Client: The target is an actinomycete transcriptional regulator of the GntR family, and my starting design is a 65-residue minibinder.

Target sequence: MAGQPEVEDSRPTKQSQVVSRLRTLADTLGSGAMLPTERTLAEEWGVARMTVRGAIAVLTREGRLRAEQGRGTFVRPPAIALRVRLGSFADEVKRAQLNPTTRTLERSLDDAPPEAVRAHLRLRAGAAAVRLDRLRLGDGNPLALERVWLPASLARPLLKGEPPASLYGWLGDRGHLPDAGEESVVVGFPTAPEQHHLAISSAAPIVRLTRRATAAGVPVEYAEAVLPADRYELWFPLAAGPDGRLTAAPEAR

Starting binder: MSDNVARIRFFADGTVEVRLADGRVFRFDADNLRIIVSGDKLIVEQGNNLFVFSASGVERFEVRR

Predicted starting complex, target first:
Amino acid sequence: MAGQPEVEDSRPTKQSQVVSRLRTLADTLGSGAMLPTERTLAEEWGVARMTVRGAIAVLTREGRLRAEQGRGTFVRPPAIALRVRLGSFADEVKRAQLNPTTRTLERSLDDAPPEAVRAHLRLRAGAAAVRLDRLRLGDGNPLALERVWLPASLARPLLKGEPPASLYGWLGDRGHLPDAGEESVVVGFPTAPEQHHLAISSAAPIVRLTRRATAAGVPVEYAEAVLPADRYELWFPLAAGPDGRLTAAPEAR
Amino acid sequence: MSDNVARIRFFADGTVEVRLADGRVFRFDADNLRIIVSGDKLIVEQGNNLFVFSASGVERFEVRR
């Protein structure tokens, strides 16, 4: 009488197995390729068409596939595993095996930066900030639209000459490498300029990242980035450095 | 992969998932969602609720405005 009823182990569902197989197929076919039909896949894989349809729905929800009415289902680029920390966006794009490039859209002296920017940078009344607007690309495709404010007292030289290859490198050479900060994430929808620059529709969700960064306790950067949400998986490391705090990764400067 | 990483994914249907290394998944509506990285914590705020994810686990708080 002592035995409990044996509970069956949870196993991967048929759909989860087909999802994994479909993801592997998408990787093999590559971005832009048309997926075989549901009927073809069901026949080749020996599964019900509804199981294949379900797996396609999973990958479509994730943004890995996109159905185009009357034309078929197409493979989209895999999501970029973006580590959220102080560091180089270009390095994260390289880690995703894409070629990072950057287009500078504007460099200006902002006489009236938003209140949140003024508050973080501790700007005196009437003080300006340098604003730098950049479009970040991977393999020629827009990945992020950035707007960065820096204290004019530090960053006025950025208004002239060749833009630096690395903003953090430029700051570091001047003794102002960010070493602490806070990032927040808001989900929303793109403005008309954001739609234009990122080549996305008004219905495409975006992630808005805000960074407030300091160097040795001195505020040096307020940054906003707009990311097409279906292009990213954000990674937040919860294991910290030697004292249990999150720090910039050794390679992320 | 680091053993203790939270992964966040955004879906077209407005769902946001936070997936922990141990396989737990927390789902949020994207409406009125704020995610903050501060120190060794991932903080997710939605409405009056605050979820704090850290190496020791997840805690939920009700936030007064």

Where is the site?

Consultant: It centres on the target's strands around E182 to V187 and E233 to F236, with the loop that follows and a helical patch at R61 and E62. All structures and outcomes here are computed, with effects judged by comparing predicted interfaces, and none is measured.

Client: What does I35L/S54Y/S56D do to the binder?

Consultant: It is predicted to be advantageous and becomes the baseline, our best design so far. L35 keeps the backbone hydrogen bond and packing with target V185. In a binder loop, S54 only grazes target L238, whereas Y54 lies against A240, G241, P242 and L246, and D56 adds a hydrogen bond to the target's G241 backbone. The wider loop contact plausibly helps, though no replacement is isolated.

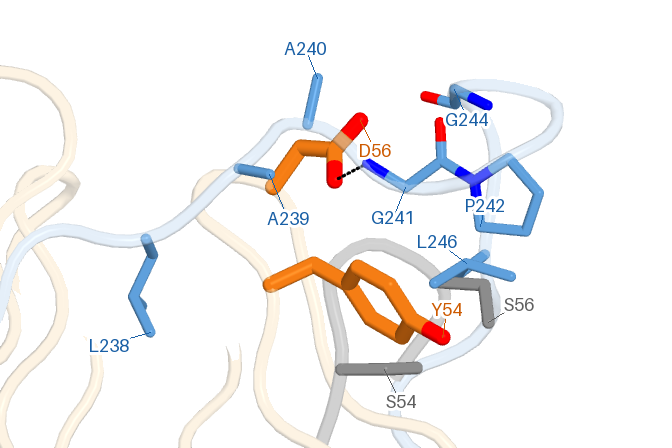
S54Y/S56D near target A240, G241, P242 and L246, with old side chains gray, new ones orange and target residues blue. Here and below, any dashes link polar atoms that lie close in one sampled model; the text goes by what most predictions agree on, which may be fewer bonds.

Client: And D31H?

Consultant: It scores below the baseline. Neither loop residue holds a steady target contact, but binder E17 loses its salt bridge to target R61, so the cost may be indirect.

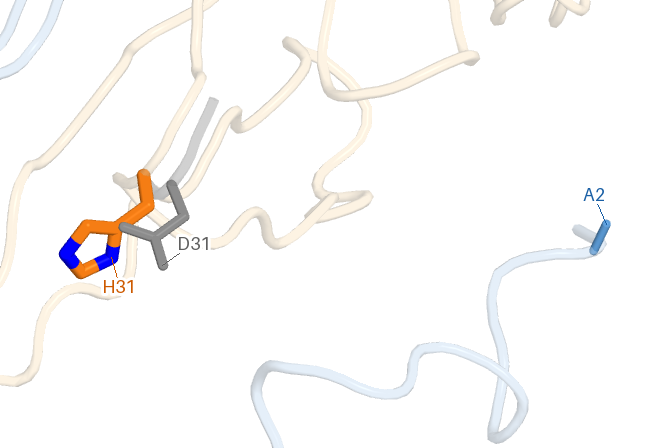
D31H near target A2.

Client: What about G39F?

Consultant: It is predicted to be very damaging. G39 has no lasting target contact, and the variant cannot be placed reliably. This loop may need glycine's backbone freedom.

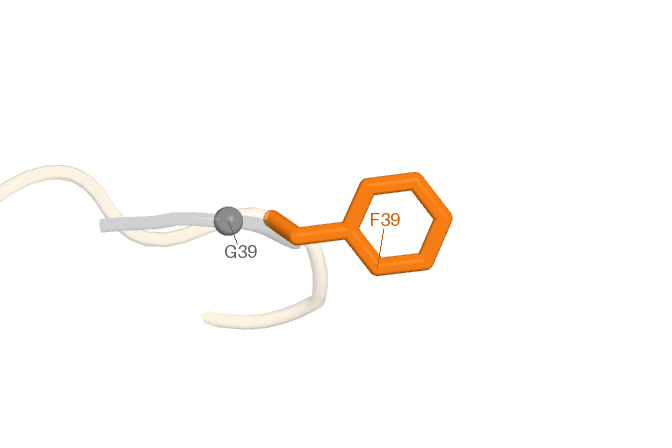
G39F, with no target residue close enough to draw.

Client: How does F26L fare?

Consultant: It comes out behind in the prediction, with an uncertain binding mode. F26, in the third strand, has no steady hold on the target, so contacts don't explain this.

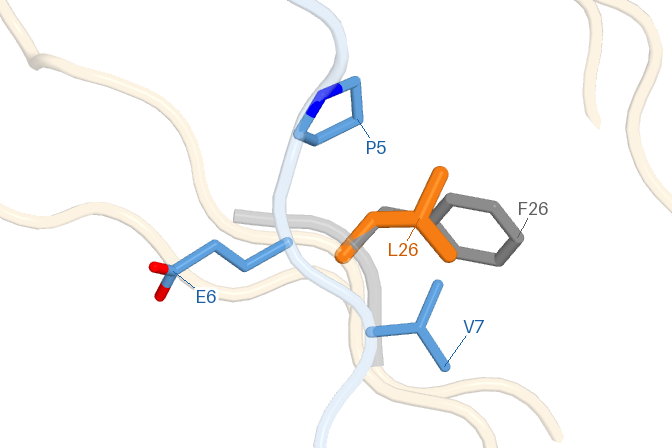
F26L beside target P5, E6 and V7.

Client: And R9F/F11L/R24Q?

Consultant: This variant is predicted to diminish binding and yields no trustworthy complex. In the baseline's first strand, R9 hydrogen-bonds to the target's E62 backbone and touches E233, while F11 rests on target R61 and E62. R24 makes no regular contact. Phenylalanine cannot supply R9's side-chain hydrogen bond, but the blame cannot be apportioned.

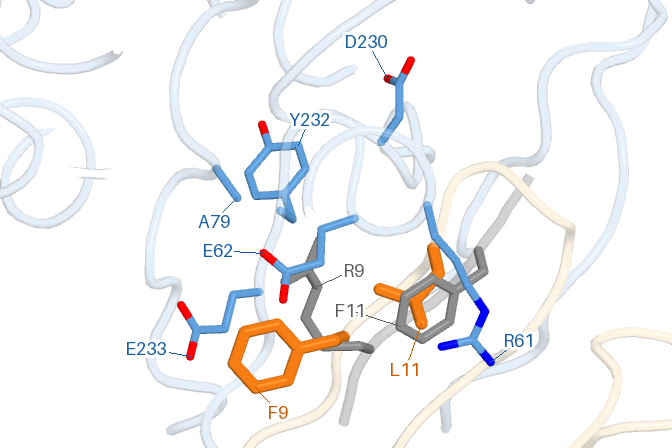
R9F/F11L near target R61, E62 and E233.

Client: What does D29F do?

Consultant: It scores below the baseline. This third-strand position stays free of steady target contacts, and although binder V37 newly touches target V84, the contacts leave the drop unexplained.

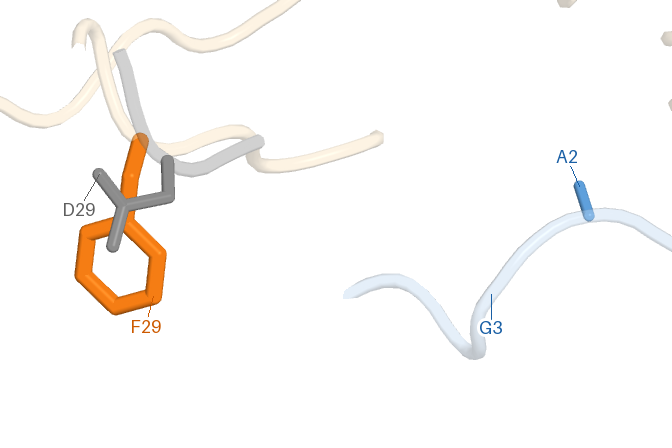
D29F near target A2 and G3.

Client: What about V37S?

Consultant: It is predicted to boost binding greatly and is carried forward. Like valine, serine in this fourth strand pairs its backbone with target E183 and touches F236. Binder I8 gains packing on target L234, and binder R27 no longer sits near the like-charged target R61. A smaller side chain may let the strands settle better, though these shifts hardly explain so large a gain.

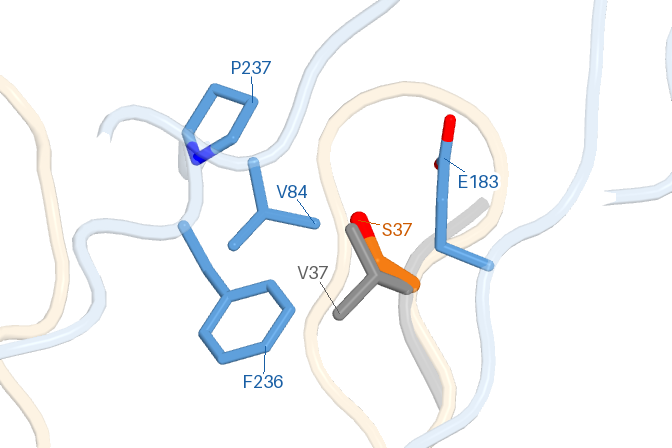
V37S with target E183, F236 and P237.

Client: And V5I/R9S/E62K?

Consultant: The prediction puts it behind. I5 keeps target W235 but loses F236, and S9 trades the hydrogen bond to target E62 for one to E233. The binder's own position 62 stays out of contact. Binder I8 also loses target L234, and binder R34 nears the like-charged target R212, so several causes are possible.

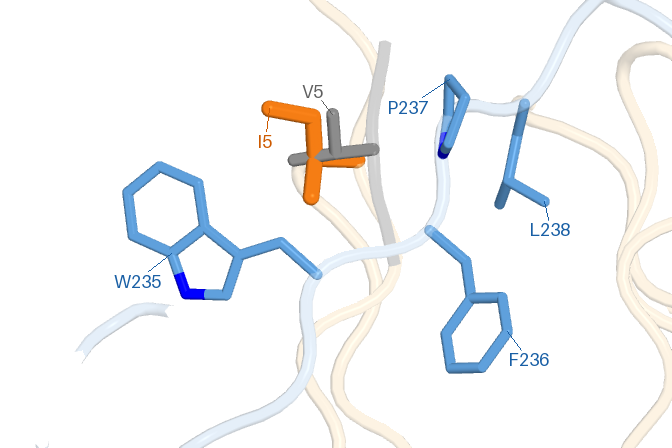
V5I beside target W235 and F236.

Client: How does A6T/R27K do?

Consultant: It scores far below the baseline, with no dependable placement. A6 pairs its backbone with target F236 and nestles against L238, while R27 forms salt bridges with target E6 and E8. Branched threonine may crowd the first spot, though lysine could also contribute.

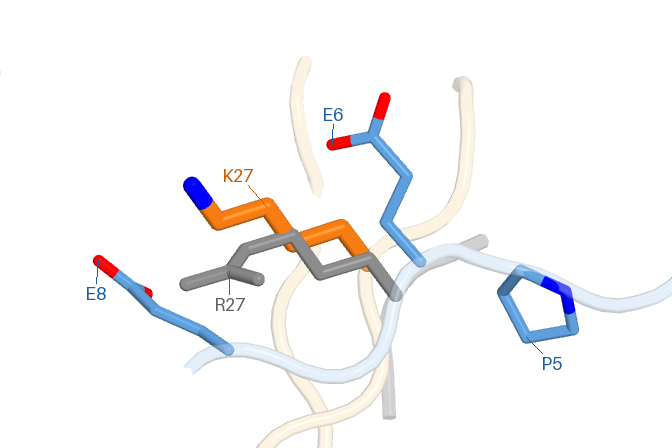
R27K near target P5, E6 and E8.

Client: And G57R?

Consultant: It comes out ahead in the prediction and becomes the baseline. Glycine offers no steady contact, whereas arginine lies along target G241 and hydrogen-bonds to the P242 backbone. A long hydrogen-bond donor seems to suit this target loop, even though binder R27 loses its salt bridge to target E8.

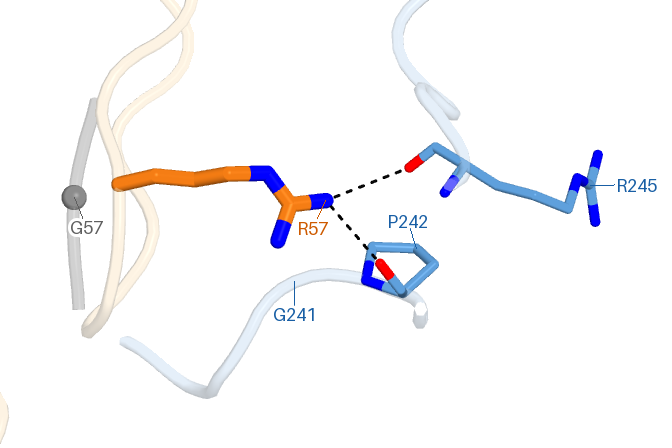
G57R with target G241, P242 and R245.

Client: What about R7F?

Consultant: It is predicted to diminish binding sharply. R7 touches both target E233 and W235, and phenylalanine keeps only W235. New backbone hydrogen bonds, from binder R27 to target G3 and binder L33 to target V187, don't compensate. An oily ring is probably a poor neighbour for the glutamate.

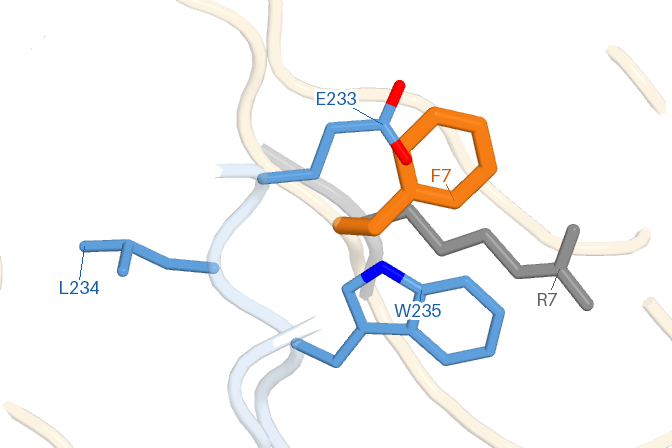
R7F beside target E233 and W235.

Client: And R7S/I8T/V52T?

Consultant: It is predicted to be tolerated, scoring about level, so the baseline stays. S7 gives up target W235 but hydrogen-bonds to E233, suggesting that a polar partner for E233 matters more than size. T8 keeps the backbone bond to target L234 and contact with F236, but loses L234 packing. Position 52 remains uninvolved.

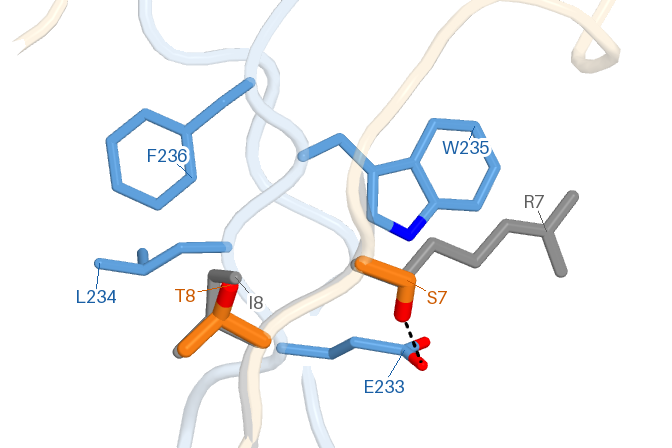
R7S/I8T along target E233 to F236.

Client: How does R9I/L35F/R57L fare?

Consultant: It comes out far behind in the prediction. I9 still touches target E233 but loses the hydrogen bond to target E62, and L57 loses both contacts with the target loop. F35 keeps leucine's contacts with target V185, while binder R7 loses E233. Replacing the arginines with nonpolar residues is a plausible cause, though not an isolated one.

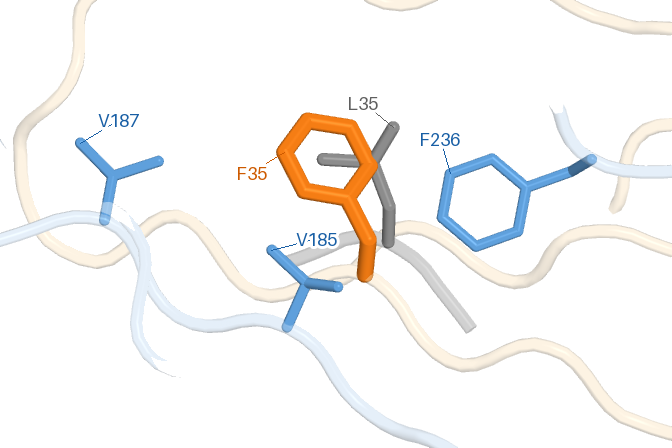
L35F near target V185, V187 and F236.

Client: And A6V/I8K/F11L?

Consultant: It is predicted to be severely damaging, and its position on the target is uncertain. I8 normally packs against target L234 and F236, a hydrophobic spot where lysine's charge would be awkward. Valine could crowd A6's place by target L238, as threonine might. The share of F11L, by target R61 and E62, is unknown.

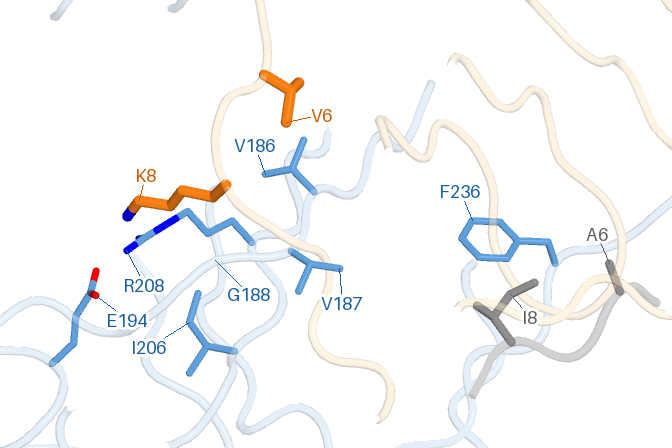
A6V/I8K laid onto the earlier design's pose, with target V186, V187 and F236.

Client: What about R27E?

Consultant: It scores level with the baseline and is not kept. R27 now only brushes target G3 and Q4, and glutamate sits near the like-charged target E6 without evident cost. Charge here seems to matter little.

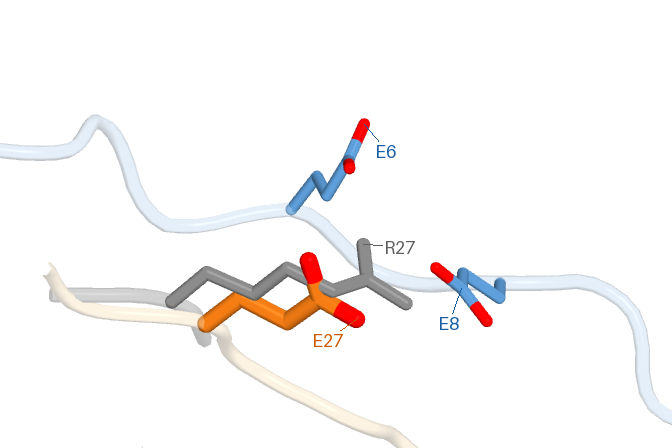
R27E near target E6 and E8.

Client: And N4D/F51W?

Consultant: The pair is predicted to be tolerated, without gain, so the baseline stands. D4 retains the hydrogen bond to target L238, which uses only backbone atoms. W51 touches target P5 as well as phenylalanine's partner G3, to no net benefit.

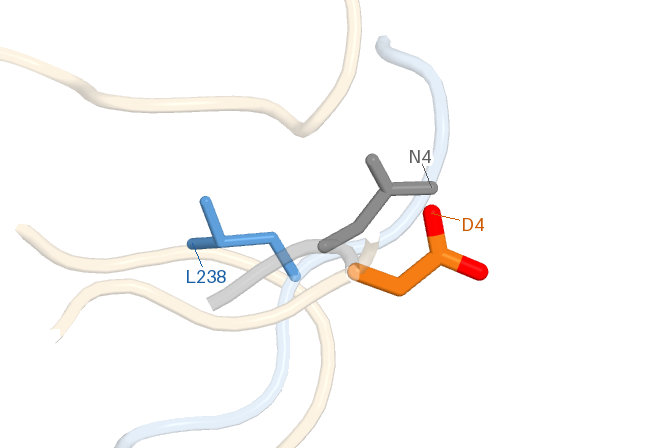
N4D beside target L238.

Client: What does I8V/F11L do?

Consultant: It scores above the baseline and replaces it. V8 keeps the backbone bond to target L234 and packing on F236, though it loses L234 packing. L11 still rests on target R61 and E62. Binder A12 and E17 now engage target R61, and binder F26 reaches target V7. Smaller hydrophobic side chains may allow closer seating, but neither replacement earns sole credit. Evidently F11L need not be harmful, despite appearing in earlier losing variants.

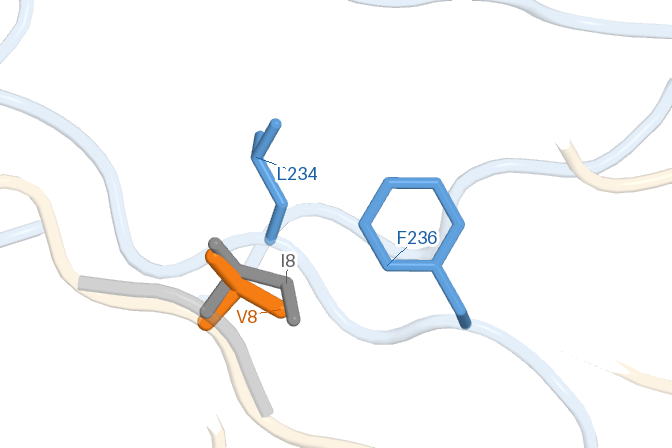
I8V with target L234 and F236.

Client: And R60H?

Consultant: The prediction is essentially unchanged, and the baseline stays. R60, in the seventh strand, only skims target Q4, and histidine makes no steady contact, so little is at stake.

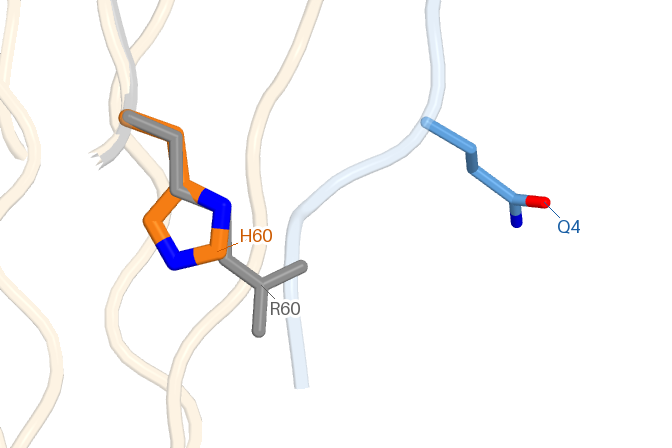
R60H near target Q4.

Client: Which design is best overall?

Consultant: The one carrying I8V/F11L/I35L/V37S/S54Y/S56D/G57R. It scores far above the start, with a confidently predicted interface.

Final binder: MSDNVARVRFLADGTVEVRLADGRVFRFDADNLRLISSGDKLIVEQGNNLFVFYADRVERFEVRR

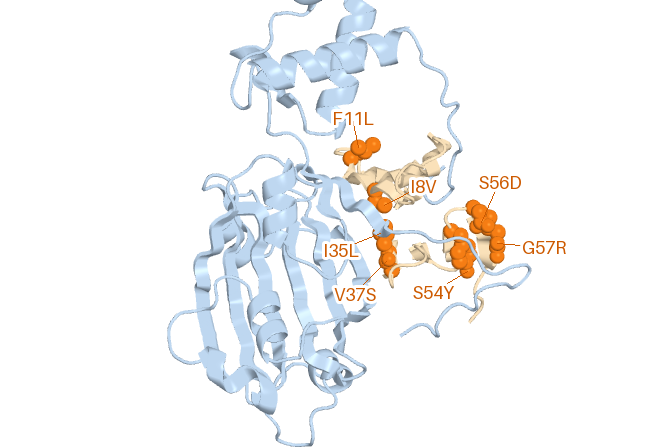
The whole final complex, with the target pale blue, the binder pale orange and side chains that differ from the start as orange spheres.

Client: So what does this target want from a binder?

Consultant: The predictions favor backbone pairing along two target strands: binder 6 and 8 with F236 and L234, and binder 35 and 37 with V185 and E183. They favor modest side chains there, with alanine at 6, valine at 8, leucine at 35 and serine at 37. Binder F10 packs among target V187, V207, A229 and L234, although it is never varied.

Around that core, they favor a polar residue at binder 7 for target E233, arginine at 9 for the target's E62 backbone, and L11 with the acidic D13 and E17 around target R61. Binder Y54, D56 and R57 hold the target's A240 to P242 loop through packing and hydrogen bonds.

They disfavor phenylalanine at binder 7 or 39 and, less certainly because the replacements come in groups, branching at 6, charge at 8 and nonpolar residues at 9 or 57. Binder F26, D29 and D31 also look best left alone, since replacing a residue with no steady target contact can still diminish predicted binding.